The binder, an antibody Fv, covers a surface of the Enterobacteriaceae head-tail connector protein formed by the N-terminus, one face of a helix, and the loop and short helical turn that follow it.

Target sequence: MITVSLDEVKNHLRIDHDIFDNDLTLKLQAAEARVLAHCQGTDFNKLNDQEILLIKAAMLNLIGFMDRVRAGEERDDKNYLPPSVHQLLMPFRTPGII

Starting Fv sequence: VH: EVQLVESGGGLVQPGGSLRLSCAASGFSIDDYTIHWVRQAPGKGLEWVGWIDAEKGKTDYADSVKGRFTISADTSKNTAYLQMNSLRAEDTAVYYCARFTNDDAYWGQGTLVTVSS VL: DIQMTQSPSSLSASVGDRVTITCRASQDITIGLAWYQQKPGKAPKLLIYSARRLHSGVPSRFSGSGSGTDFTLTISSLQPEDFATYYCQQDYTKRYTFGQGTKVEIK

In silico complex, binder last:
């Protein structure tokens, strides 16, 4: 399984305290769901280190996007990915999720 | 449909050898790692090892390293577990399995009994 | 390797009970945890992946929670078909490890 830790999220966002941990955890869980849905049916054990970094970067970038966006600005399509995140995930396509 | 079928289990004496087969269908073993997981009678699940047939890579649990070898024949779409220097503690049902981020496919298992 | 410790090792419960099984990892595994159900003579069946995501076809009375080191499987209202052994498994690394199992028995 490939994901990111809360510490990696906080490092990505340059946060050095615990005040926002509950909010960041919710955003992490949402980003995981969206990225993992894109990668449905993928054997993560087949991936090289570079491919693993692409998936992690996609999660971190999606969390950064969510952190800047007001709650009411979320897309209606729960599978929507920002173009920069989608570009990172292009190598990990599954049938019916493009 | 994705299927995995183990075969080759049986009775073997301590110090003996046995080769298990894992015949895959519905997918290519080049595209997915194949894992071996065993379960001693009345005990829990223990990961044994995996193979990436495309890249020719394997890894093993410390309990079997040096005694067991995982290999594959892509032309037969089949993985193998060669078990050497067998011990009584290797007595188990052996499963092969394919894991993805959201799914797991297991064979039915094959029983290996190591006994005098 | 990452050690997975389940609690309890066994429990007795009645149909309709709420059942909670815990799993602790020896290090931070984020959400790299799956839950399996196994009945005698059968291969394990995936229930929960990524710590909390329900596998296709699994009844909604099953739920998973947790991240990091502490994880929980909950059965909200135990049914007759739920008497089985349950295993947690980390898939955070390629060297998978399983908990020792929790046997759920009829009271």
């Amino acid at each position: 399984m490939i994901t990111v830790s809360l510490d990696e999220v906080k490092n990505h966002l340059r946060i050095d305290h615990d005040i926002f941990d509950n909010d960041l955890t919710l955003k992490l869980q949402a980003a995981e769901a969206r990225v993992l849905a894109h990668c449905q049916g993928t054997d993560f054990n087949k991936l090289n280190d570079q491919e693993i970094l692409l998936i992690k970067a996609a999660m971190l970038n999606l969390i950064g996007f969510m952190d800047r966006v007001r709650a009411g600005e979320e897309r209606d399509d729960k599978n929507y990915l920002p173009p920069s995140v989608h570009q990172l995930l292009m190598p990990f396509r599954t049938p019916g999720i493009i | 449909e994705v299927q995995l079928v183990e075969s080759g289990g049986g009775l073997v004496q301590p110090g003996g050898s046995l080769r298990l087969s894992c015949a895959a269908s519905g997918f290519s073993i080049d595209d997915y790692t194949i894992h071996w997981v065993r379960q001693a009678p009345g005990k829990g699940l223990e990961w044994v090892g995996w193979i990436d047939a495309e890249k020719g890579k394997t890894d093993y649990a410390d309990s079997v390293k040096g005694r067991f070898t995982i290999s594959a024949d892509t032309s037969k779409n089949t993985a193998y577990l060669q078990m050497n220097s067998l011990r009584a503690e290797d007595t188990a049902v052996y499963y092969c399995a394919r894991f993805t981020n959201d799914d797991a496919y297991w064979g039915q298992g094959t029983l290996v009994t190591v006994s005098s | 390797d990452i050690q997975m410790t389940q609690s309890p090792s066994s429990l007795s419960a009645s149909v309709g009970d709420r059942v909670t099984i815990t799993c602790r990892a020896s290090q931070d595994i984020t959400i790299g945890l799956a839950w399996y159900q196994q009945k005698p003579g059968k291969a394990p069946k995936l229930l929960i992946y990524s710590a909390r995501r329900l596998h296709s076809g699994v009844p909604s009375r099953f739920s998973g929670s947790g991240s990091g080191t502490d994880f929980t499987l909950t059965i909200s209202s135990l049914q007759p078909e739920d008497f089985a052994t349950y295993y947690c498994q980390q898939d955070y690394t390629k060297r998978y490890t399983f908990g020792q199992g929790t046997k759920v028995e009829i009271k």

All structures and outcomes here come from computation, and no affinity has been measured. Binder residues carry HC (heavy chain) or LC (light chain) and are numbered sequentially along each chain; unprefixed residues belong to the target. Each variant is built on and compared with the incumbent, the best design so far.

## Variant 1

HC D30N/D102N with LC Y92H/K94P is a better predicted binder than the start and becomes the incumbent. Both new amides preserve the old contacts: HC Asn30 hydrogen-bonds through its backbone to Lys46, and HC Asn102 lies against Gln40 and bonds to the Gly41 backbone. Neither contact appears to need a charge. LC His92 sits more firmly on Met1, while LC Pro94 gives up the lysine's bond to the Asn45 backbone. No single mutation can be credited.

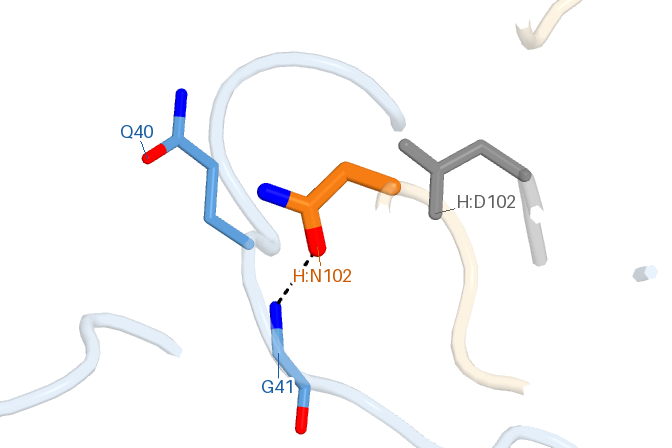
HC D102N beside Gln40 and Gly41, with the old side chain gray, the new one orange and target residues blue. Only one of the repeated predictions is pictured each time, with dashes for its possible hydrogen bonds; the text goes by what most predictions agree on, which may be fewer bonds.

## Variant 2

HC D31H/Y32F/E54R/N101G ranks far lower, and no reliable complex is predicted. In the incumbent, HC Glu54 forms a salt bridge with Lys46, and HC Asn101 in CDR-H3 bonds to the backbone of Leu36, Cys39, Gly41 and Thr42. Arginine could repel the lysine and glycine removes the bonding side chain, so either may contribute.

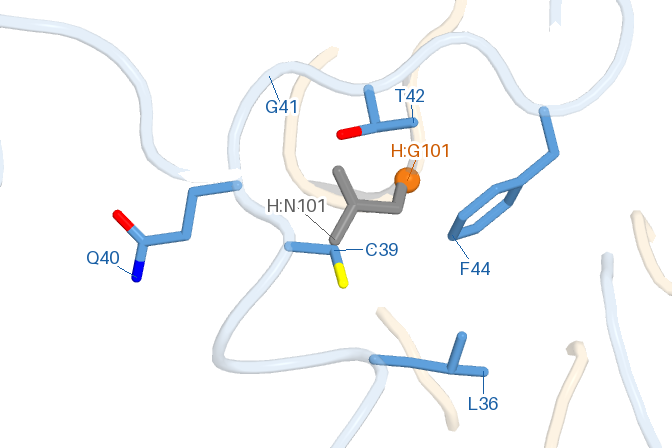
HC N101G, overlaid on the incumbent's pose, with Leu36, Cys39 to Thr42 and Phe44.

## Variant 3

HC Y32L with LC P94Y gives a predicted loss. HC Leu32 rests on Asp43, which the tyrosine only grazed, and LC Tyr94 adds contact with Phe44 and Asn45, including a bond to the Phe44 backbone. However, LC Thr30 loses its hydrogen bond to Glu32, which may offset these additions.

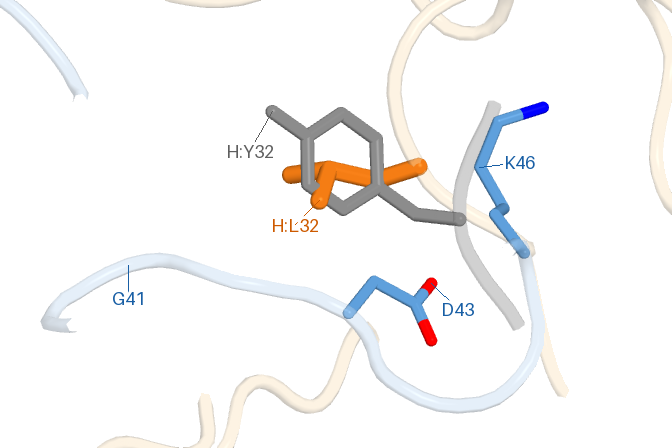
HC Y32L near Gly41, Asp43 and Lys46.

## Variant 4

LC R53A ranks higher and is carried forward. The CDR-L2 arginine bonded to the Ala33 backbone and lay against Ala37, whereas alanine makes no lasting contact. The contacts do not explain the gain; possibly a long, charged side chain costs more to immobilize on this helix than it returns.

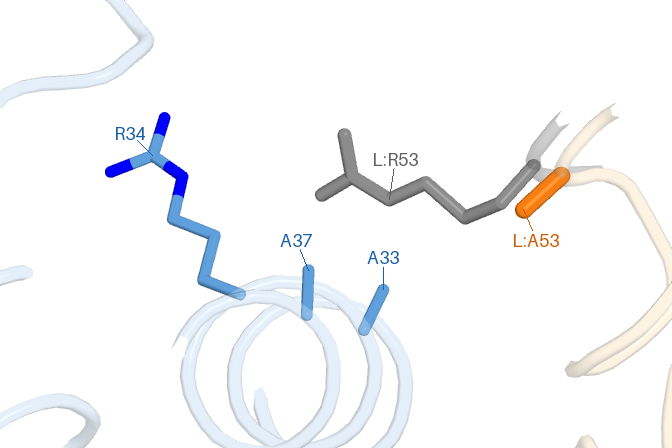
LC R53A near Ala33, Arg34 and Ala37.

## Variant 5

HC T100N is a poorer predicted binder. Threonine fits against Gly41 and Thr42, but asparagine retains only Gly41. HC Tyr32 gains loop contacts while LC Thr30 leaves Glu32. The compact, branched threonine seems to fit this loop better.

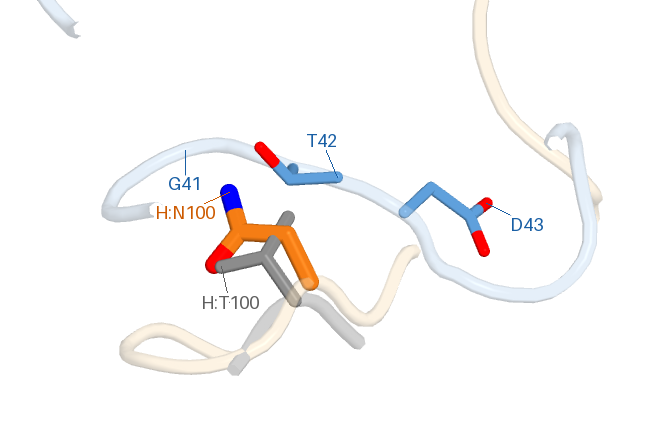
HC T100N beside Gly41, Thr42 and Asp43.

## Variant 6

HC N101I with LC I31L ranks lower. HC Ile101 contacts Leu36, Gln40 and Phe44 and keeps the main-chain bond to Thr42, but its hydrocarbon side chain cannot replace the amide's hydrogen bonds. In CDR-L1, LC Ile31 spanned Met1, Gln29, Glu32 and Ala33, while leucine reaches only Ala33. Both changes may cost something.

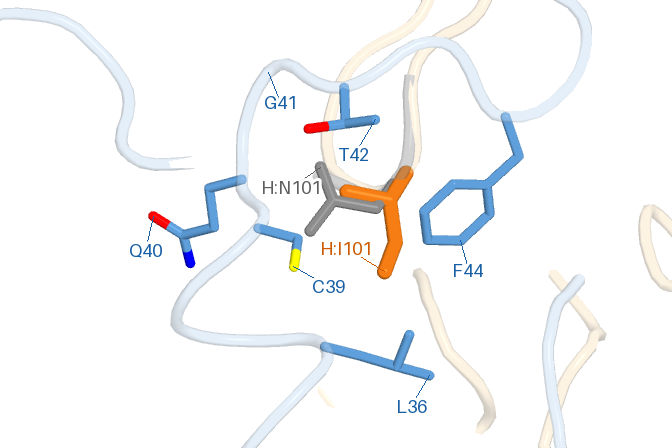
HC N101I among Leu36, Cys39 to Thr42 and Phe44.

## Variant 7

HC N101D with LC T30I produces a large predicted loss. Aspartate still bonds to the Gly41 and Thr42 backbone but loses Leu36 and Cys39, plausibly because a carboxylate cannot donate hydrogen bonds to carbonyls. LC Ile30 lacks the hydroxyl that engaged Glu32 and lies against Thr3 instead.

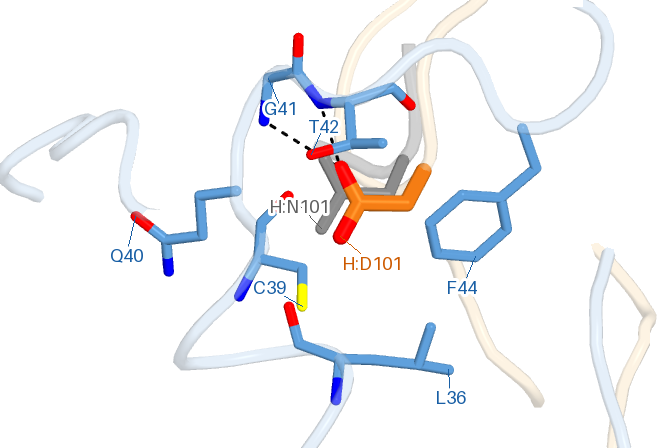
HC N101D with Leu36, Cys39 to Thr42 and Phe44.

## Variant 8

HC F99Y/N101P ranks far lower and has no dependable placement on the target. HC Phe99 only brushed Asp43, so the proline is the likelier cause. It removes both the side-chain amide and the backbone NH, and it constrains CDR-H3.

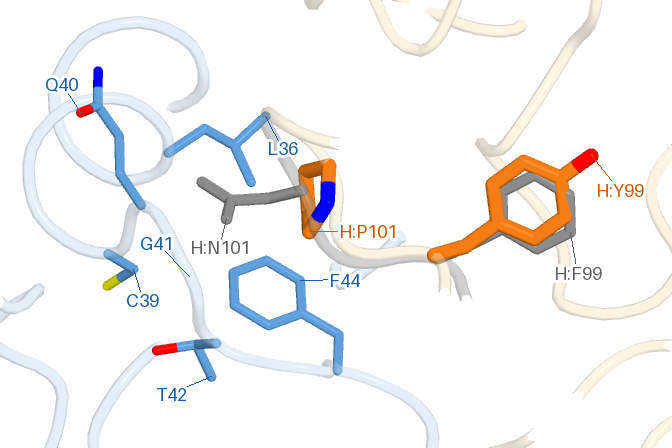
HC F99Y/N101P with Leu36, Cys39 to Thr42 and Phe44.

## Variant 9

LC G32W/H92L is a poorer predicted binder. Tryptophan reaches Ile2, Leu36 and Phe44 from a position that only skimmed Met1, and leucine settles against Met1. Meanwhile, the main-chain bond between LC Asp91 and Met1 disappears, suggesting that the added bulk disturbs the fit at the target's N-terminus.

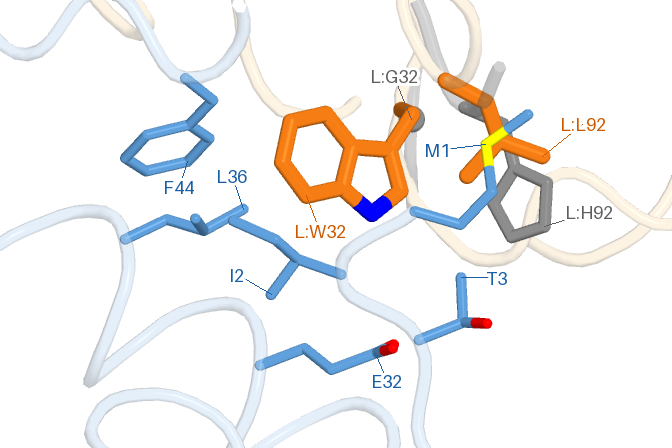
LC G32W/H92L with Met1, Ile2, Thr3, Glu32, Leu36 and Phe44.

## Variant 10

HC D52Y with LC I31L brings a large predicted loss, with no credible binding pose. HC Asp52 in CDR-H2 lay against Lys46 and formed a salt bridge that a bulky, neutral tyrosine cannot make. Variant 6 held a pose with LC I31L, which points toward the HC mutation.

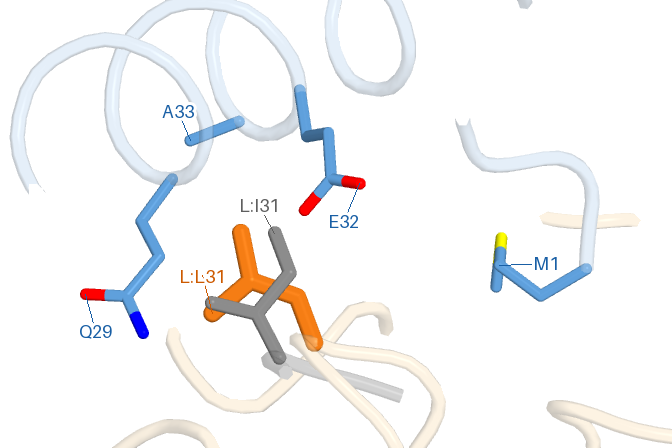
LC I31L near Met1, Gln29, Glu32 and Ala33.

## Variant 11

HC N101Y ranks lower. The tyrosine touches Met1, Leu36 and Phe44, and the main-chain bond to Thr42 survives, but the side-chain bonds to the target backbone vanish, as does the bond from LC Thr30 to Glu32. This lone mutation suggests that aromatic packing does not make up for the amide.

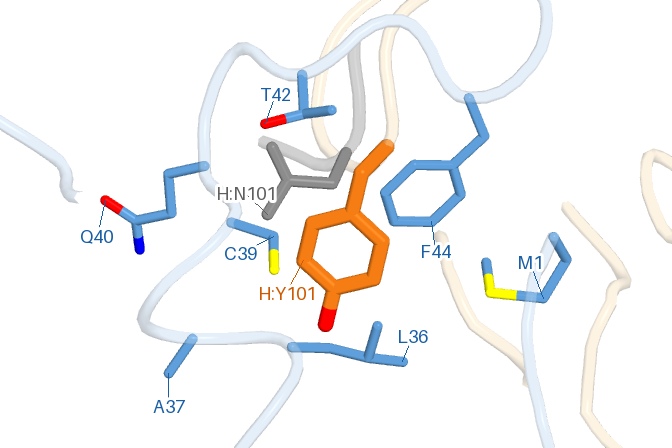
HC N101Y with Met1, Leu36, Ala37, Cys39, Gln40, Thr42 and Phe44.

## Variant 12

HC D52Y/F99D/N102D with LC H92Y is a much poorer predicted binder and cannot be placed with confidence. The HC Asp52 salt bridge to Lys46 is again removed, and CDR-H3 gains acidic groups, one near Asp43. HC Asp102 and LC Tyr92 were both accommodated in the starting design, making them less likely causes.

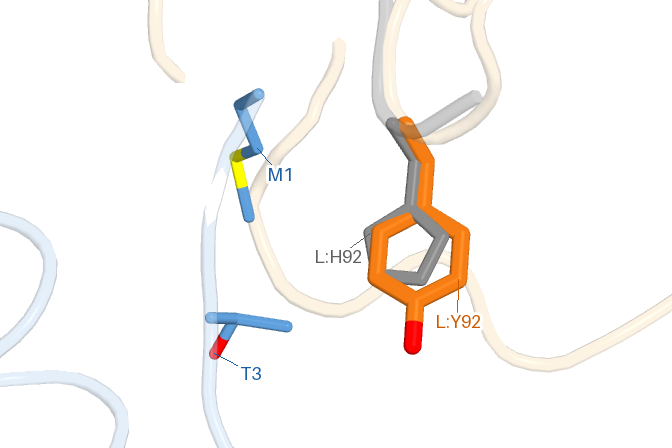
LC H92Y, overlaid on the incumbent's pose, with Met1 and Thr3.

## Variant 13

HC Y32I/D52S/T100V with LC Y96D ranks far lower and yields no reliable complex. Serine is small but still cannot form the salt bridge to Lys46. The other mutations alter the fit against Gly41 and Thr42 and replace light contacts near Asp43 and Asn45, so the cause is not isolated.

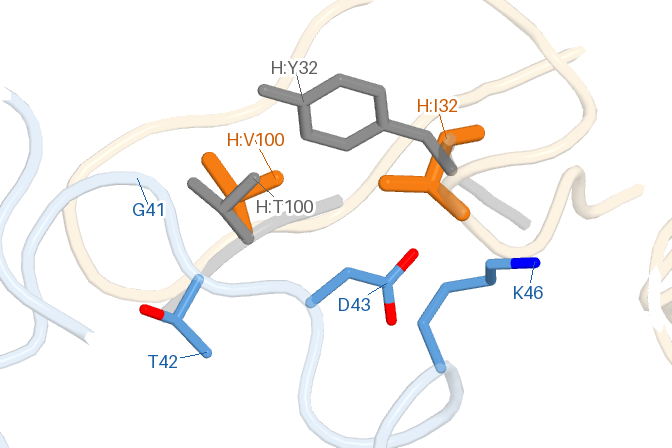
HC Y32I/T100V, overlaid on the incumbent's pose, with Gly41, Thr42, Asp43 and Lys46.

## Variant 14

HC Y32F/D52S with LC T30V/I31L shows a large predicted loss, and its pose is unresolved. It removes both the HC Asp52 charge facing Lys46 and the LC Thr30 hydroxyl facing Glu32. Weakening these separate polar contacts together may leave too little to orient the Fv.

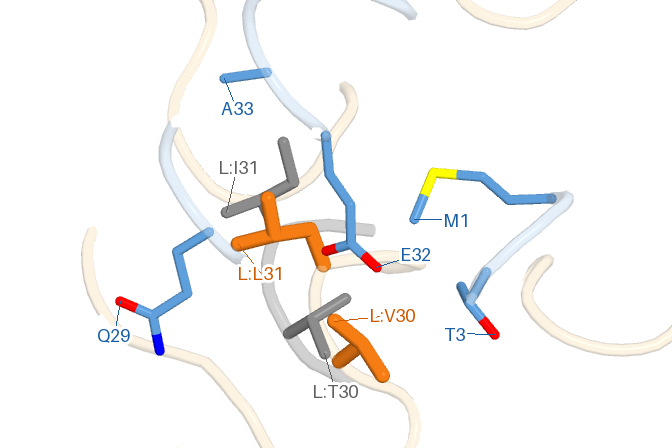
LC T30V/I31L with Met1, Thr3, Gln29, Glu32 and Ala33.

## Variant 15

LC I31L alone is a poorer predicted binder. Leucine keeps Glu32 and Ala33 but loses Met1 and Gln29, and the bonds from LC Thr30 to Glu32 and LC Asp91 to Met1 also break. Since the side chains are isomers, isoleucine's branching probably accounts for its better fit.

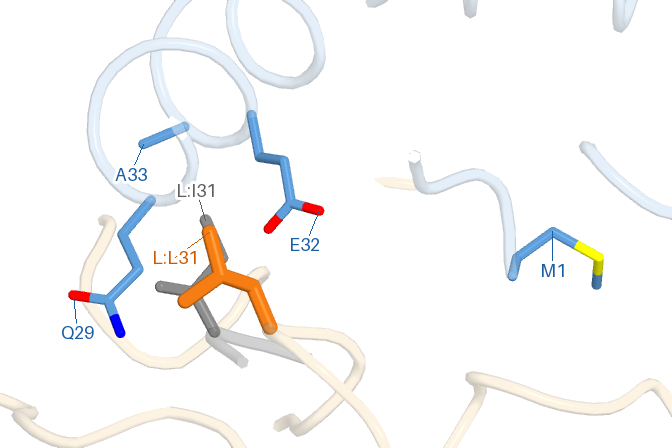
LC I31L against Met1, Gln29, Glu32 and Ala33.

## Variant 16

LC P94R ranks lower. Arginine lies along Asn45 and bonds to the Leu47 backbone, whereas proline only grazed Asn45, but LC Thr30 loses its bond to Glu32. As in variant 3, extra contact here brings no benefit, perhaps because proline helps hold the shape of CDR-L3.

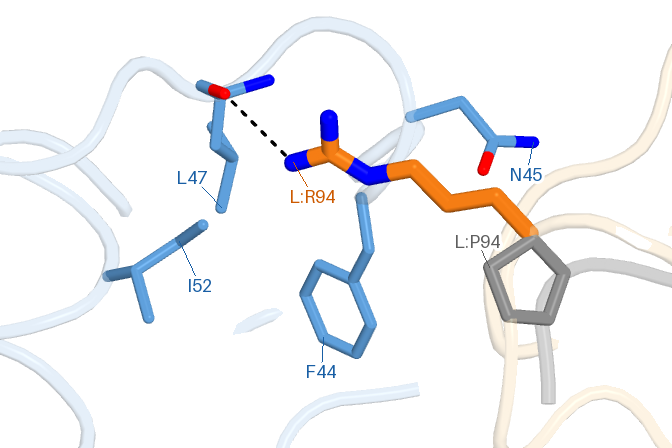
LC P94R near Phe44, Asn45, Leu47 and Ile52.

## Variant 17

LC T30S/H92Y gives a predicted gain and becomes the incumbent. Serine keeps the hydrogen bond to Glu32 with less bulk. The restored LC Tyr92 covers Met1 and Thr3, which histidine only brushed, and adds a main-chain bond to Met1. A closer fit at the N-terminus may explain the gain, although the mutations are not separated.

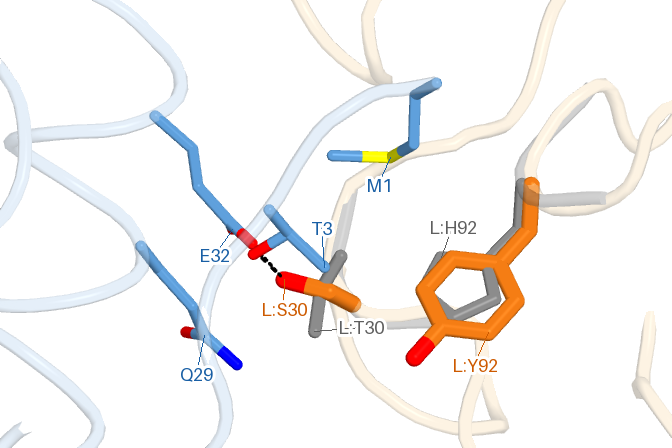
LC T30S/H92Y with Met1, Thr3, Gln29 and Glu32.

## Variant 18

HC F99H/N101T is a poorer predicted binder. Histidine, like phenylalanine, makes only marginal contact with Asp43. Threonine retains bonds to the Cys39 and Gly41 backbone and the main-chain bond to Thr42, but no longer bonds to Leu36. A short hydroxyl side chain appears to be only a partial substitute for the amide.

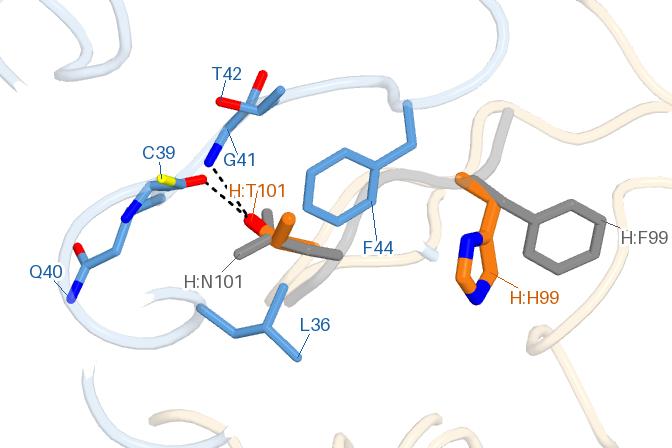
HC F99H/N101T with Leu36, Cys39 to Thr42 and Phe44.

## What the predictions favor

Variant 17 is the best design overall. It ranks far higher than the start, and its interface is predicted with moderate confidence. It differs from the start by HC D30N/D102N and LC T30S/R53A/K94P.

Final Fv sequence: VH: EVQLVESGGGLVQPGGSLRLSCAASGFSINDYTIHWVRQAPGKGLEWVGWIDAEKGKTDYADSVKGRFTISADTSKNTAYLQMNSLRAEDTAVYYCARFTNNDAYWGQGTLVTVSS VL: DIQMTQSPSSLSASVGDRVTITCRASQDISIGLAWYQQKPGKAPKLLIYSARALHSGVPSRFSGSGSGTDFTLTISSLQPEDFATYYCQQDYTPRYTFGQGTKVEIK

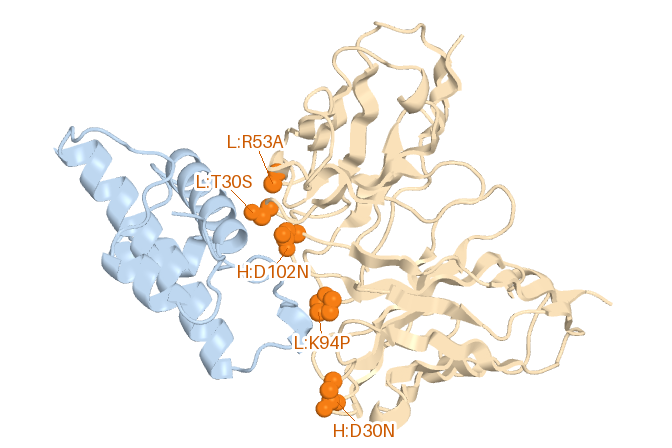
The final complex, with the target pale blue, the binder pale orange and side chains that differ from the start as orange spheres.

The predictions favor a neutral amide at HC 101 that bonds to the exposed target backbone from Leu36 to Thr42. Every variant replacing it ranks lower, though only tyrosine is tried alone. Beside it, HC Thr100 fits against Gly41 and Thr42, HC Asn102 engages Gln40 and Gly41, and the unvaried HC Thr33 bonds to Asp43. Lys46 appears to want acidic partners at HC 52 and 54, although these are only changed alongside other mutations.

On the light chain, the predictions favor a small hydroxyl at LC 30 for Glu32, isoleucine at LC 31 against the helix, and main-chain bonds from LC Asp91 and LC Tyr92 to Met1. Alanine at LC 53 and proline at LC 94 are each preferred to arginine despite making less contact. The changes to avoid are those that remove the charges around Lys46, or that add bulk or hydrophobic contact at the expense of hydrogen bonds to Glu32 and the target backbone.